Designing a minibinder against DNA polymerase III subunit chi

The surface covered on DNA polymerase III subunit chi consists of an acidic helix bearing a tryptophan, the loop that follows it, and a short strand and further loop nearby. A helical minibinder of 91 residues lies across it with its first two helices.

Target sequence: MRAYDGERDTLENGKYMTNLKIRADFFEVVSIKWELALCKYIEDAVERGERIYIWAESSQLAEYLDDLLWTYNESSFIPHARWNDCDISEPVAIGTTPGNPNDAMRLVVAGRVDPEQLCTGIEDYSYLVDFVQKRDESLTMHARARWSALSKAGVSVEFNAEADG

Starting binder: FEHIVESFAKRLEAMKAVMKNASPEYRERQFEKMLEHLAKRLRAAYAEDDDISEEELERRIREVQKNFKKEFEEFLKELGEEEEEEEEEEE

Modelled complex:
């Protein structure tokens, strides 16, 4: 379902965001936890040779995801590092602030990143990825807020339902 | 026990592919992290196992880590030889 906003679509303020060409994909997650879906997405993207910055809501979540990338598939290796204000050479960087420490084209939102702050941190990216945990009302409401903010900022936002048969 | 060790052996093979183009410091850092996660995983799997004492579990963990260290050192030696050959061919 899409929000109606035709009256506010870049009328007098089109100059503000007219050159933003970002595609945002919100993936619905039903059968597994969103953190696992994130790890699988990261693994597939790295296998394609892509670079990713994971913007986590907090240092606690960033630490959890850092460990999860080591443990979710014991037979594989995803090169990744926590960002501590220095540039990172790894294809996957994890931080808690806006930025692009590893020259990534894909931004992955992890958790309850503030919608307004998110919109100020996306200019360096061509793609944004977000997850919607269907059975968690709080996470869903926050994801909906991020979707709305991105759409208002002129980002092309798409919802991707989980194929549950 | 053996299933976890086998999984990490596969992980090390995947890591070697990435490490070929990485700095020596990166290689050492990633290998140390792998050994730490291996130990954590084995401790979690067997910490309350009545058939193995904590002392014996730690001894077996150190033995497995030592075996991985030998394999890693062998990889680094082979990699150094390949890098020297490529430099000679370029000049």
């Amino acid at each position: 379902m899409r929000a109606y906003d035709g009256e506010r679509d870049t009328l007098e303020n089109g100059k503000y965001m007219t050159n933003l060409k970002i595609r945002a994909d919100f993936f619905e997650v039903v059968s597994i936890k969103w953190e696992l879906a994130l790890c699988k997405y990261i693994e597939d993207a790295v296998e394609r040779g892509e670079r990713i910055y994971i913007w986590a809501e907090s240092s606690q979540l960033a630490e959890y995801l850092d460990d999860l990338l080591w443990t979710y598939n014991e037979s594989s290796f995803i090169p990744h590092a926590r960002w501590n204000d220095c540039d990172i050479s790894e294809p996957v960087a994890i931080g808690t602030t806006p930025g692009n420490p590893n020259d990534a084209m894909r931004l992955v939102v992890a958790g309850r990143v503030d919608p307004e702050q998110l919109c100020t941190g996306i200019e360096d990216y061509s793609y944004l990825v977000d997850f919607v945990q269907k059975r968690d009302e709080s996470l869903t409401m926050h994801a909906r807020a991020r979707w709305s903010a991105l759409s208002k900022a002129g980002v092309s936002v798409e919802f991707n339902a989980e194929a549950d048969g | 026990f053996e299933h976890i060790v086998e999984s990490f052996a596969k992980r090390l093979e995947a890591m070697k592919a990435v490490m070929k183009n990485a700095s020596p410091e990166y290689r050492e850092r990633q290998f140390e992290k792998m050994l730490e996660h291996l130990a954590k995983r084995l401790r979690a799997a067997y910490a309350e196992d009545d058939d193995i004492s904590e002392e014996e579990l730690e001894r077996r963990i150190r033995e497995v880590q030592k075996n991985f260290k030998k394999e890693f050192e062998e990889f680094l030696k082979e990699l150094g030889e390949e890098e020297e050959e490529e430099e000679e061919e370029e000049e």

All structures and outcomes here are computed, with no binding measurement behind them. Each trial makes replacements in the parent, the best binder so far, and is compared with it.

1. What does K33R+E54P+E87D do to the starting binder? K33, in helix 2, rests on the target's W70, while E54 and E87, in helix 3, have no lasting contact with the target. Predicted affinity decreases, and no reliable bound structure emerges. Proline may disturb helix 3, but the three effects cannot be separated.

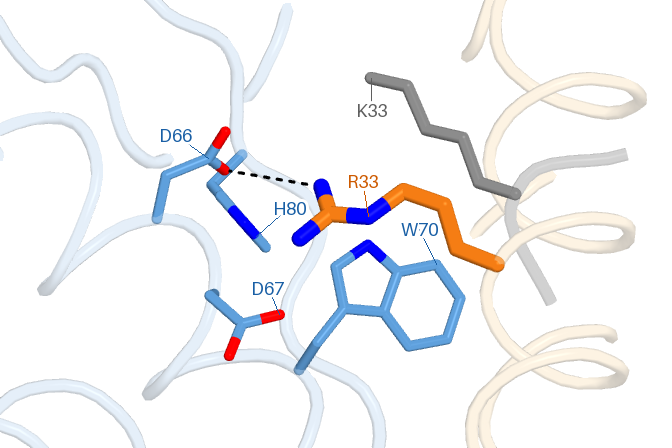
K33R is shown near target D66, D67, W70 and H80, with the old side chain gray, the new one orange and target residues blue. Here and below, any dashes link polar atoms that lie close in one sampled model; the text counts only contacts that most of the models share.

2. How does H37V fare in helix 2, where the histidine lies against target W70? It is predicted to be very harmful, and the model cannot place the binder with confidence. Valine is short, branched and a poor helix former, so it probably cannot cover the tryptophan as histidine does.

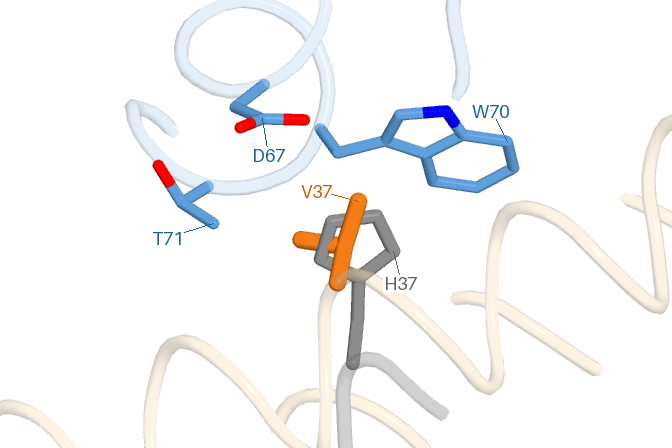
H37V is shown with target D67, W70 and T71.

3. What follows from M34L, which exchanges one hydrophobic side chain for another where helix 2 meets target W70? The variant comes out behind in the prediction, with its placement uncertain. Methionine's unbranched, flexible chain may fit beside the ring in a way that leucine cannot.

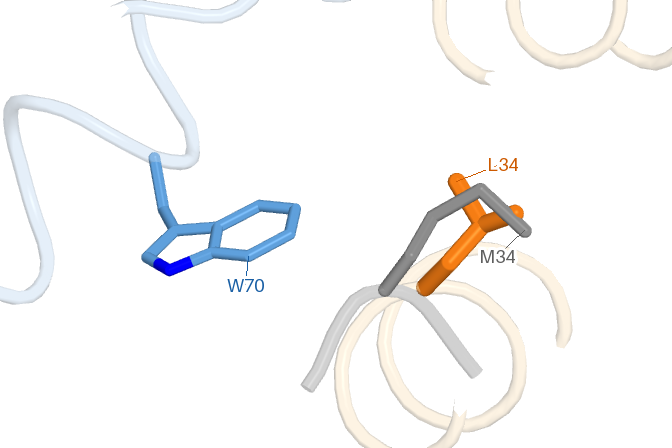
M34L is shown with target W70.

4. What about F8W+H37R+F68L? F8, in helix 1, touches target E74, H37 touches W70, and F68, in helix 3, makes no steady contact. Predicted affinity increases, and this becomes the parent. W8 reaches W70 as well as E74, while R37 stays on W70 and forms salt bridges with target D66 and D67. L68 remains out of contact, and binder Q30 gains a hydrogen bond to target E90. A larger ring and a complementary charge are both plausible contributors, but neither is tested alone here.

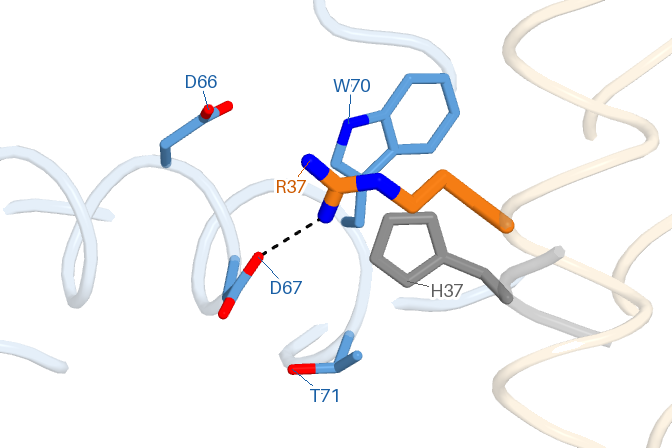
H37R is shown with target D66, D67, W70 and T71.

5. Where does K33E+R37W+R41Q take helix 2? K33 and R37 lie on target W70, R37 also pairs with D66 and D67, and R41 pairs with E74. The variant scores far below the parent in the prediction and has no dependable pose. Removing three positive charges and adding a negative one probably suits this acidic surface poorly, though the bulk of W37 could also matter.

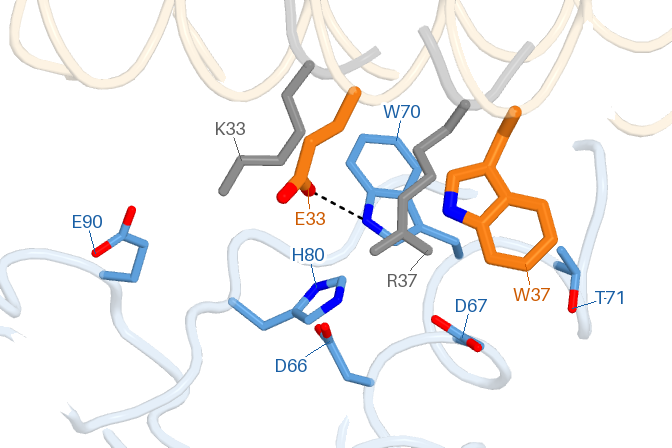
R37W and K33E are shown with target D66, D67, W70, T71, H80 and E90.

6. What is the effect of M15F, at the helix 1 position that rests on target F77? It is predicted to be helpful and is carried forward. F15 keeps that contact, probably with the advantage of one aromatic ring against another. Target E74 also changes partners: it loses binder R41, but gains a hydrogen bond from S7 and a salt bridge from K10, which leaves target S75.

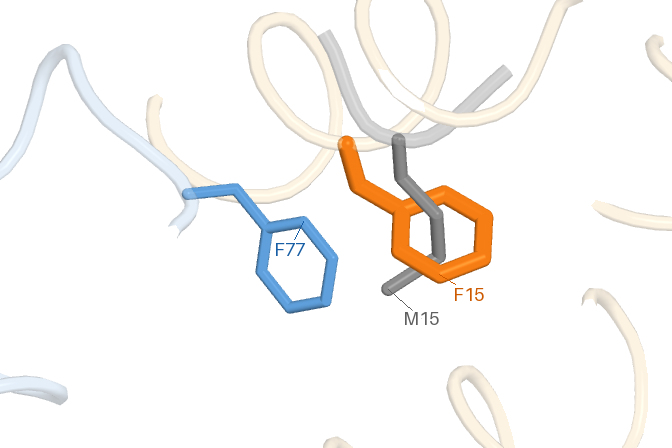
M15F is shown with target F77.

7. How does the new parent respond to W8R+F15M+M34Q? W8 contacts target W70, F15 contacts F77, and M34 now touches both. Predicted affinity is much lower, and no convincing complex forms in the model. Methionine at 15 allowed a bound pose earlier, so suspicion falls on the polar side chains at 8 and 34, although neither is isolated.

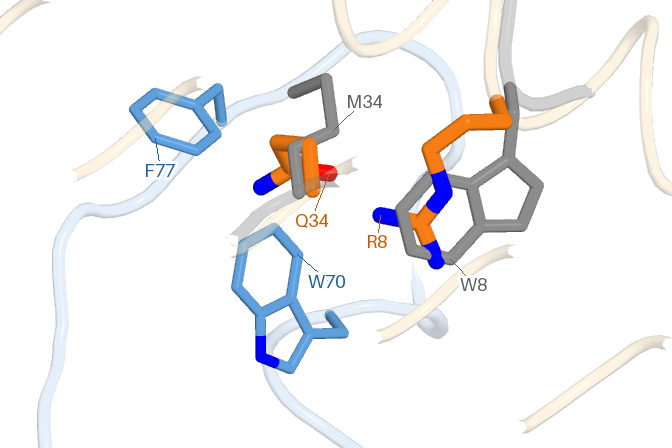
W8R and M34Q are overlaid on the parent's pose beside target W70 and F77.

8. What does K33R do on its own? In this parent, K33 lies on target W70, hydrogen bonds to the backbone of H80 and forms a salt bridge with E90. Predicted affinity decreases. Arginine keeps the W70 and H80 contacts but loses the salt bridge. The charge is the same, so the likely difference is geometry, with lysine's compact tip better able to serve both polar partners.

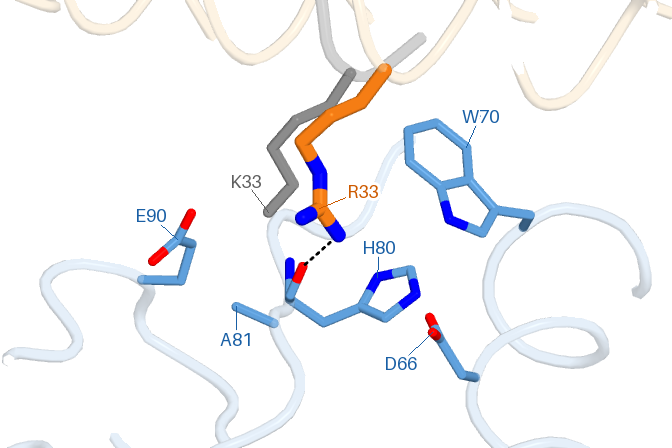
K33R is shown with target D66, W70, H80, A81 and E90.

9. And W8F+F15Q+K33F? The outgoing W8 touches target W70, F15 touches F77, and K33 links W70, H80 and E90. The combination is predicted to be very harmful, leaving the binding mode unresolved. Phenylalanine cannot make lysine's polar bonds, glutamine offers F77 little nonpolar surface, and the ring at 8 shrinks. Any of these could contribute.

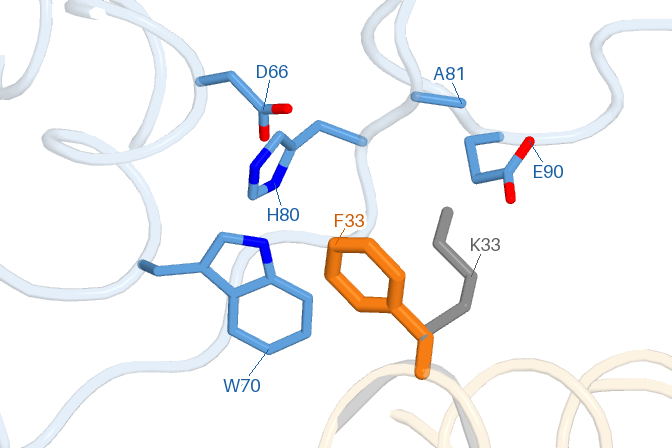
K33F is overlaid on the parent's pose near target D66, W70, H80, A81 and E90.

10. What happens with K10R in helix 1, where the lysine leans on target E74 and forms a salt bridge with it? The replacement is predicted to be harmless but no real gain, so the parent keeps K10. Arginine makes the same contacts, suggesting that either long, positive side chain can serve here, unlike at position 33.

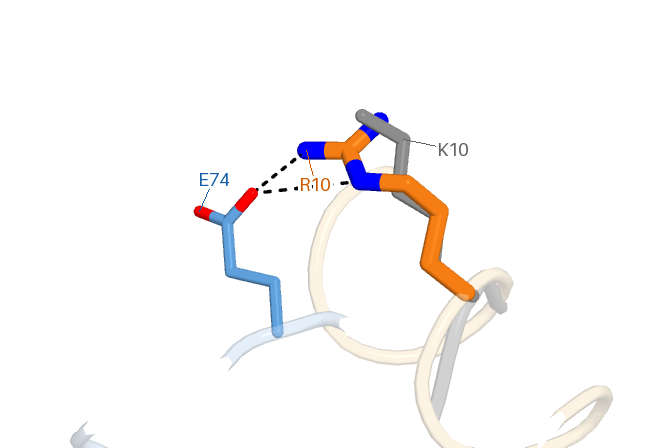
K10R is shown with target E74.

11. How does F15W compare, putting a larger ring where phenylalanine meets target F77? It comes out far behind in the prediction, with no trustworthy pose. Since methionine is accommodated and phenylalanine does better, the space probably has a size limit that tryptophan exceeds.

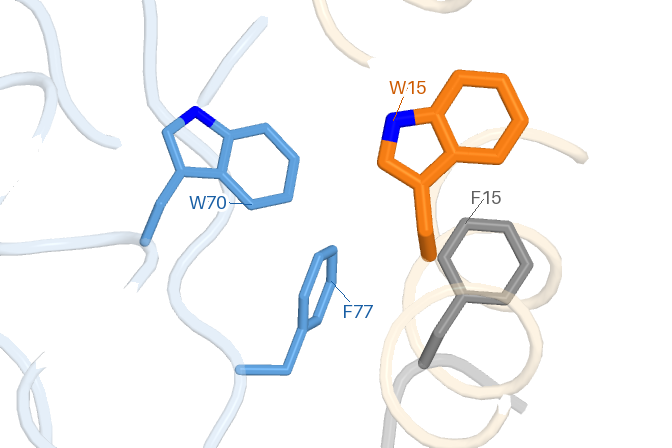
F15W is shown with target W70 and F77.

12. What comes of R37H, restoring the original residue where arginine covers target W70 and pairs with D66 and D67? Predicted affinity is about the same, and R37 stays. Histidine touches D67 and W70 without the salt bridges, and binder A14 loses contact with target F77. Those bridges thus seem dispensable, and may not explain the gain in trial 4. Arginine and histidine both offer W70 a flat group, which valine lacks.

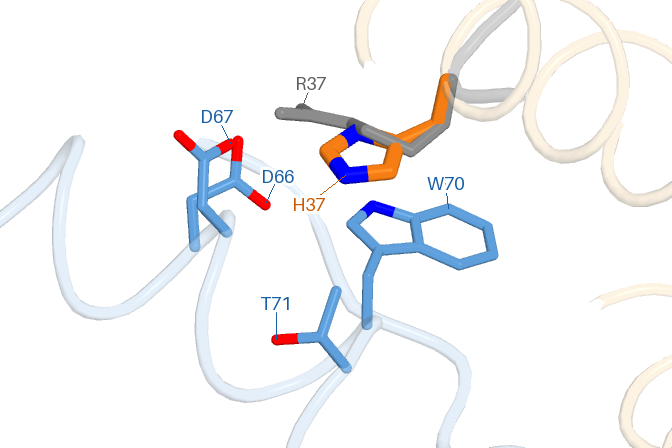
R37H is shown with target D66, D67, W70 and T71.

13. What does A14H+V18F+M19K do along helix 1? A14 sits against target S76 and F77, V18 against F77 and P79, and M19 only grazes those last two. Predicted affinity decreases sharply, and the binder finds no well-defined position. Larger side chains at 14 and 18 may crowd the target's loop, but the new charge at 19 cannot be ruled out.

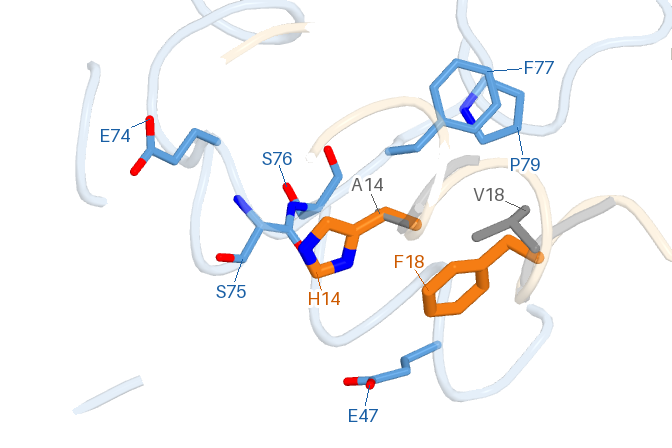
V18F and A14H are overlaid on the parent's pose near target S75, S76, F77 and P79.

14. What is the result of R11S? This helix 1 arginine lies along target W70 and E74 and hydrogen bonds to the W70 backbone, while its own backbone bonds to that of E74. The variant scores far below the parent in the prediction, without a credible pose. Serine could in principle keep the bond between backbones, so the loss probably reflects arginine's long side chain and its reach to W70.

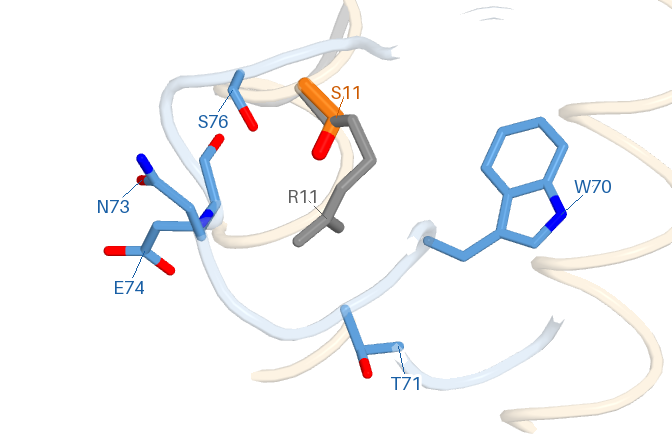
R11S is overlaid on the parent's pose with target W70, T71, N73, E74 and S76.

15. How does R41H fare in helix 2, where the arginine now rests on target T71? Predicted affinity is higher, and the variant becomes the parent. Histidine also rests on T71, so the contacts do not explain the gain. With the E74 salt bridge already gone, a compact ring may simply suit the spot better than a long, charged chain.

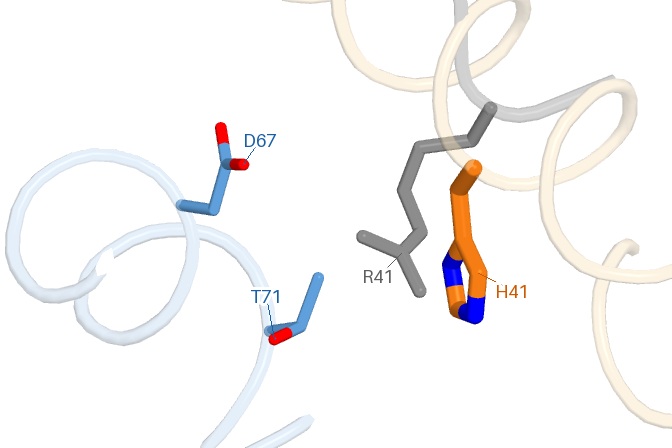
R41H is shown with target D67 and T71.

16. What about W8L+M34F+R37L? All three outgoing residues touch target W70, with M34 also reaching F77 and R37 pairing with D66 and D67. The set is predicted to be very harmful, and no firm placement results. The new residues are all hydrophobic, which suggests that W70 needs particular shapes around it as well as nonpolar surface.

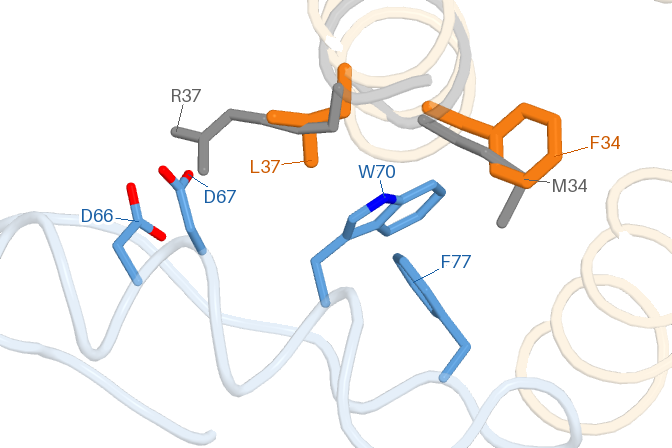
R37L and M34F are shown with target D66, D67, W70 and F77.

17. What does M34F do alone, in place of the methionine that spans target W70 and F77? It comes out behind in the prediction, though by less than the triple replacement. F34 keeps W70 but loses F77. Binder Y26 gains a hydrogen bond to target E90, but S7 leaves E74, R11 no longer lies against W70, and K33 loses its bond to H80. The rigid ring probably shifts the interface, and together with the leucine result this points to a need for methionine's flexibility.

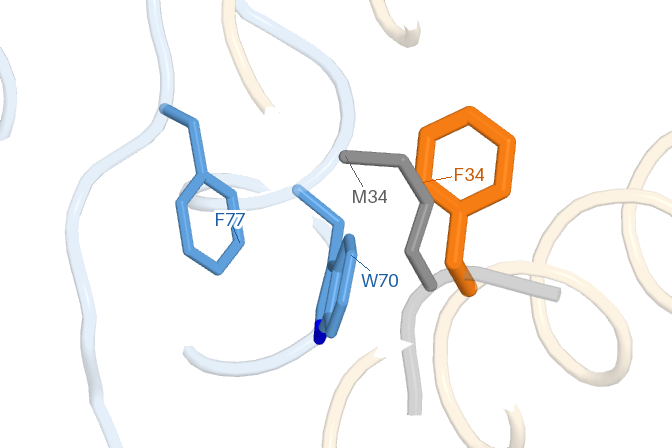
M34F is shown with target W70 and F77.

The best design is the one from trial 15. It carries F8W+M15F+H37R+R41H+F68L, has a confidently modelled interface, and scores far above the starting binder in the prediction.

Final binder: FEHIVESWAKRLEAFKAVMKNASPEYRERQFEKMLERLAKHLRAAYAEDDDISEEELERRIREVQKNLKKEFEEFLKELGEEEEEEEEEEE

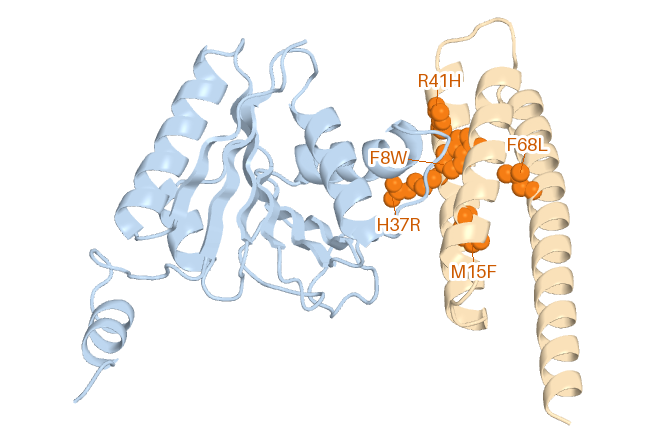
The final complex is shown with the target pale blue, the binder pale orange and the side chains that differ from the start as orange spheres.

What, then, does this target want? The predictions favor a close fit around its W70 and F77. On the binder, that means a long arginine at 11, flexible methionine at 34, arginine or histidine at 37, and phenylalanine at 15. Tryptophan at 8 also covers W70, although its benefit is never isolated.

Around this core, the predictions favor positive charges facing the target's acids: lysine specifically at 33 for E90 and the H80 backbone, and lysine or arginine at 10 for E74. Binder K40 also pairs with target E63 and D67 in the final model, though it is untested. Against T71, histidine at 41 is preferred to arginine.

The predictions argue against shortening 11, placing valine at 37, enlarging 15 to tryptophan, or putting leucine or phenylalanine at 34. On the weaker evidence of combined replacements, they also favor keeping 14 and 18 small, 8 and 34 nonpolar, and the contact face of helix 2 positively charged.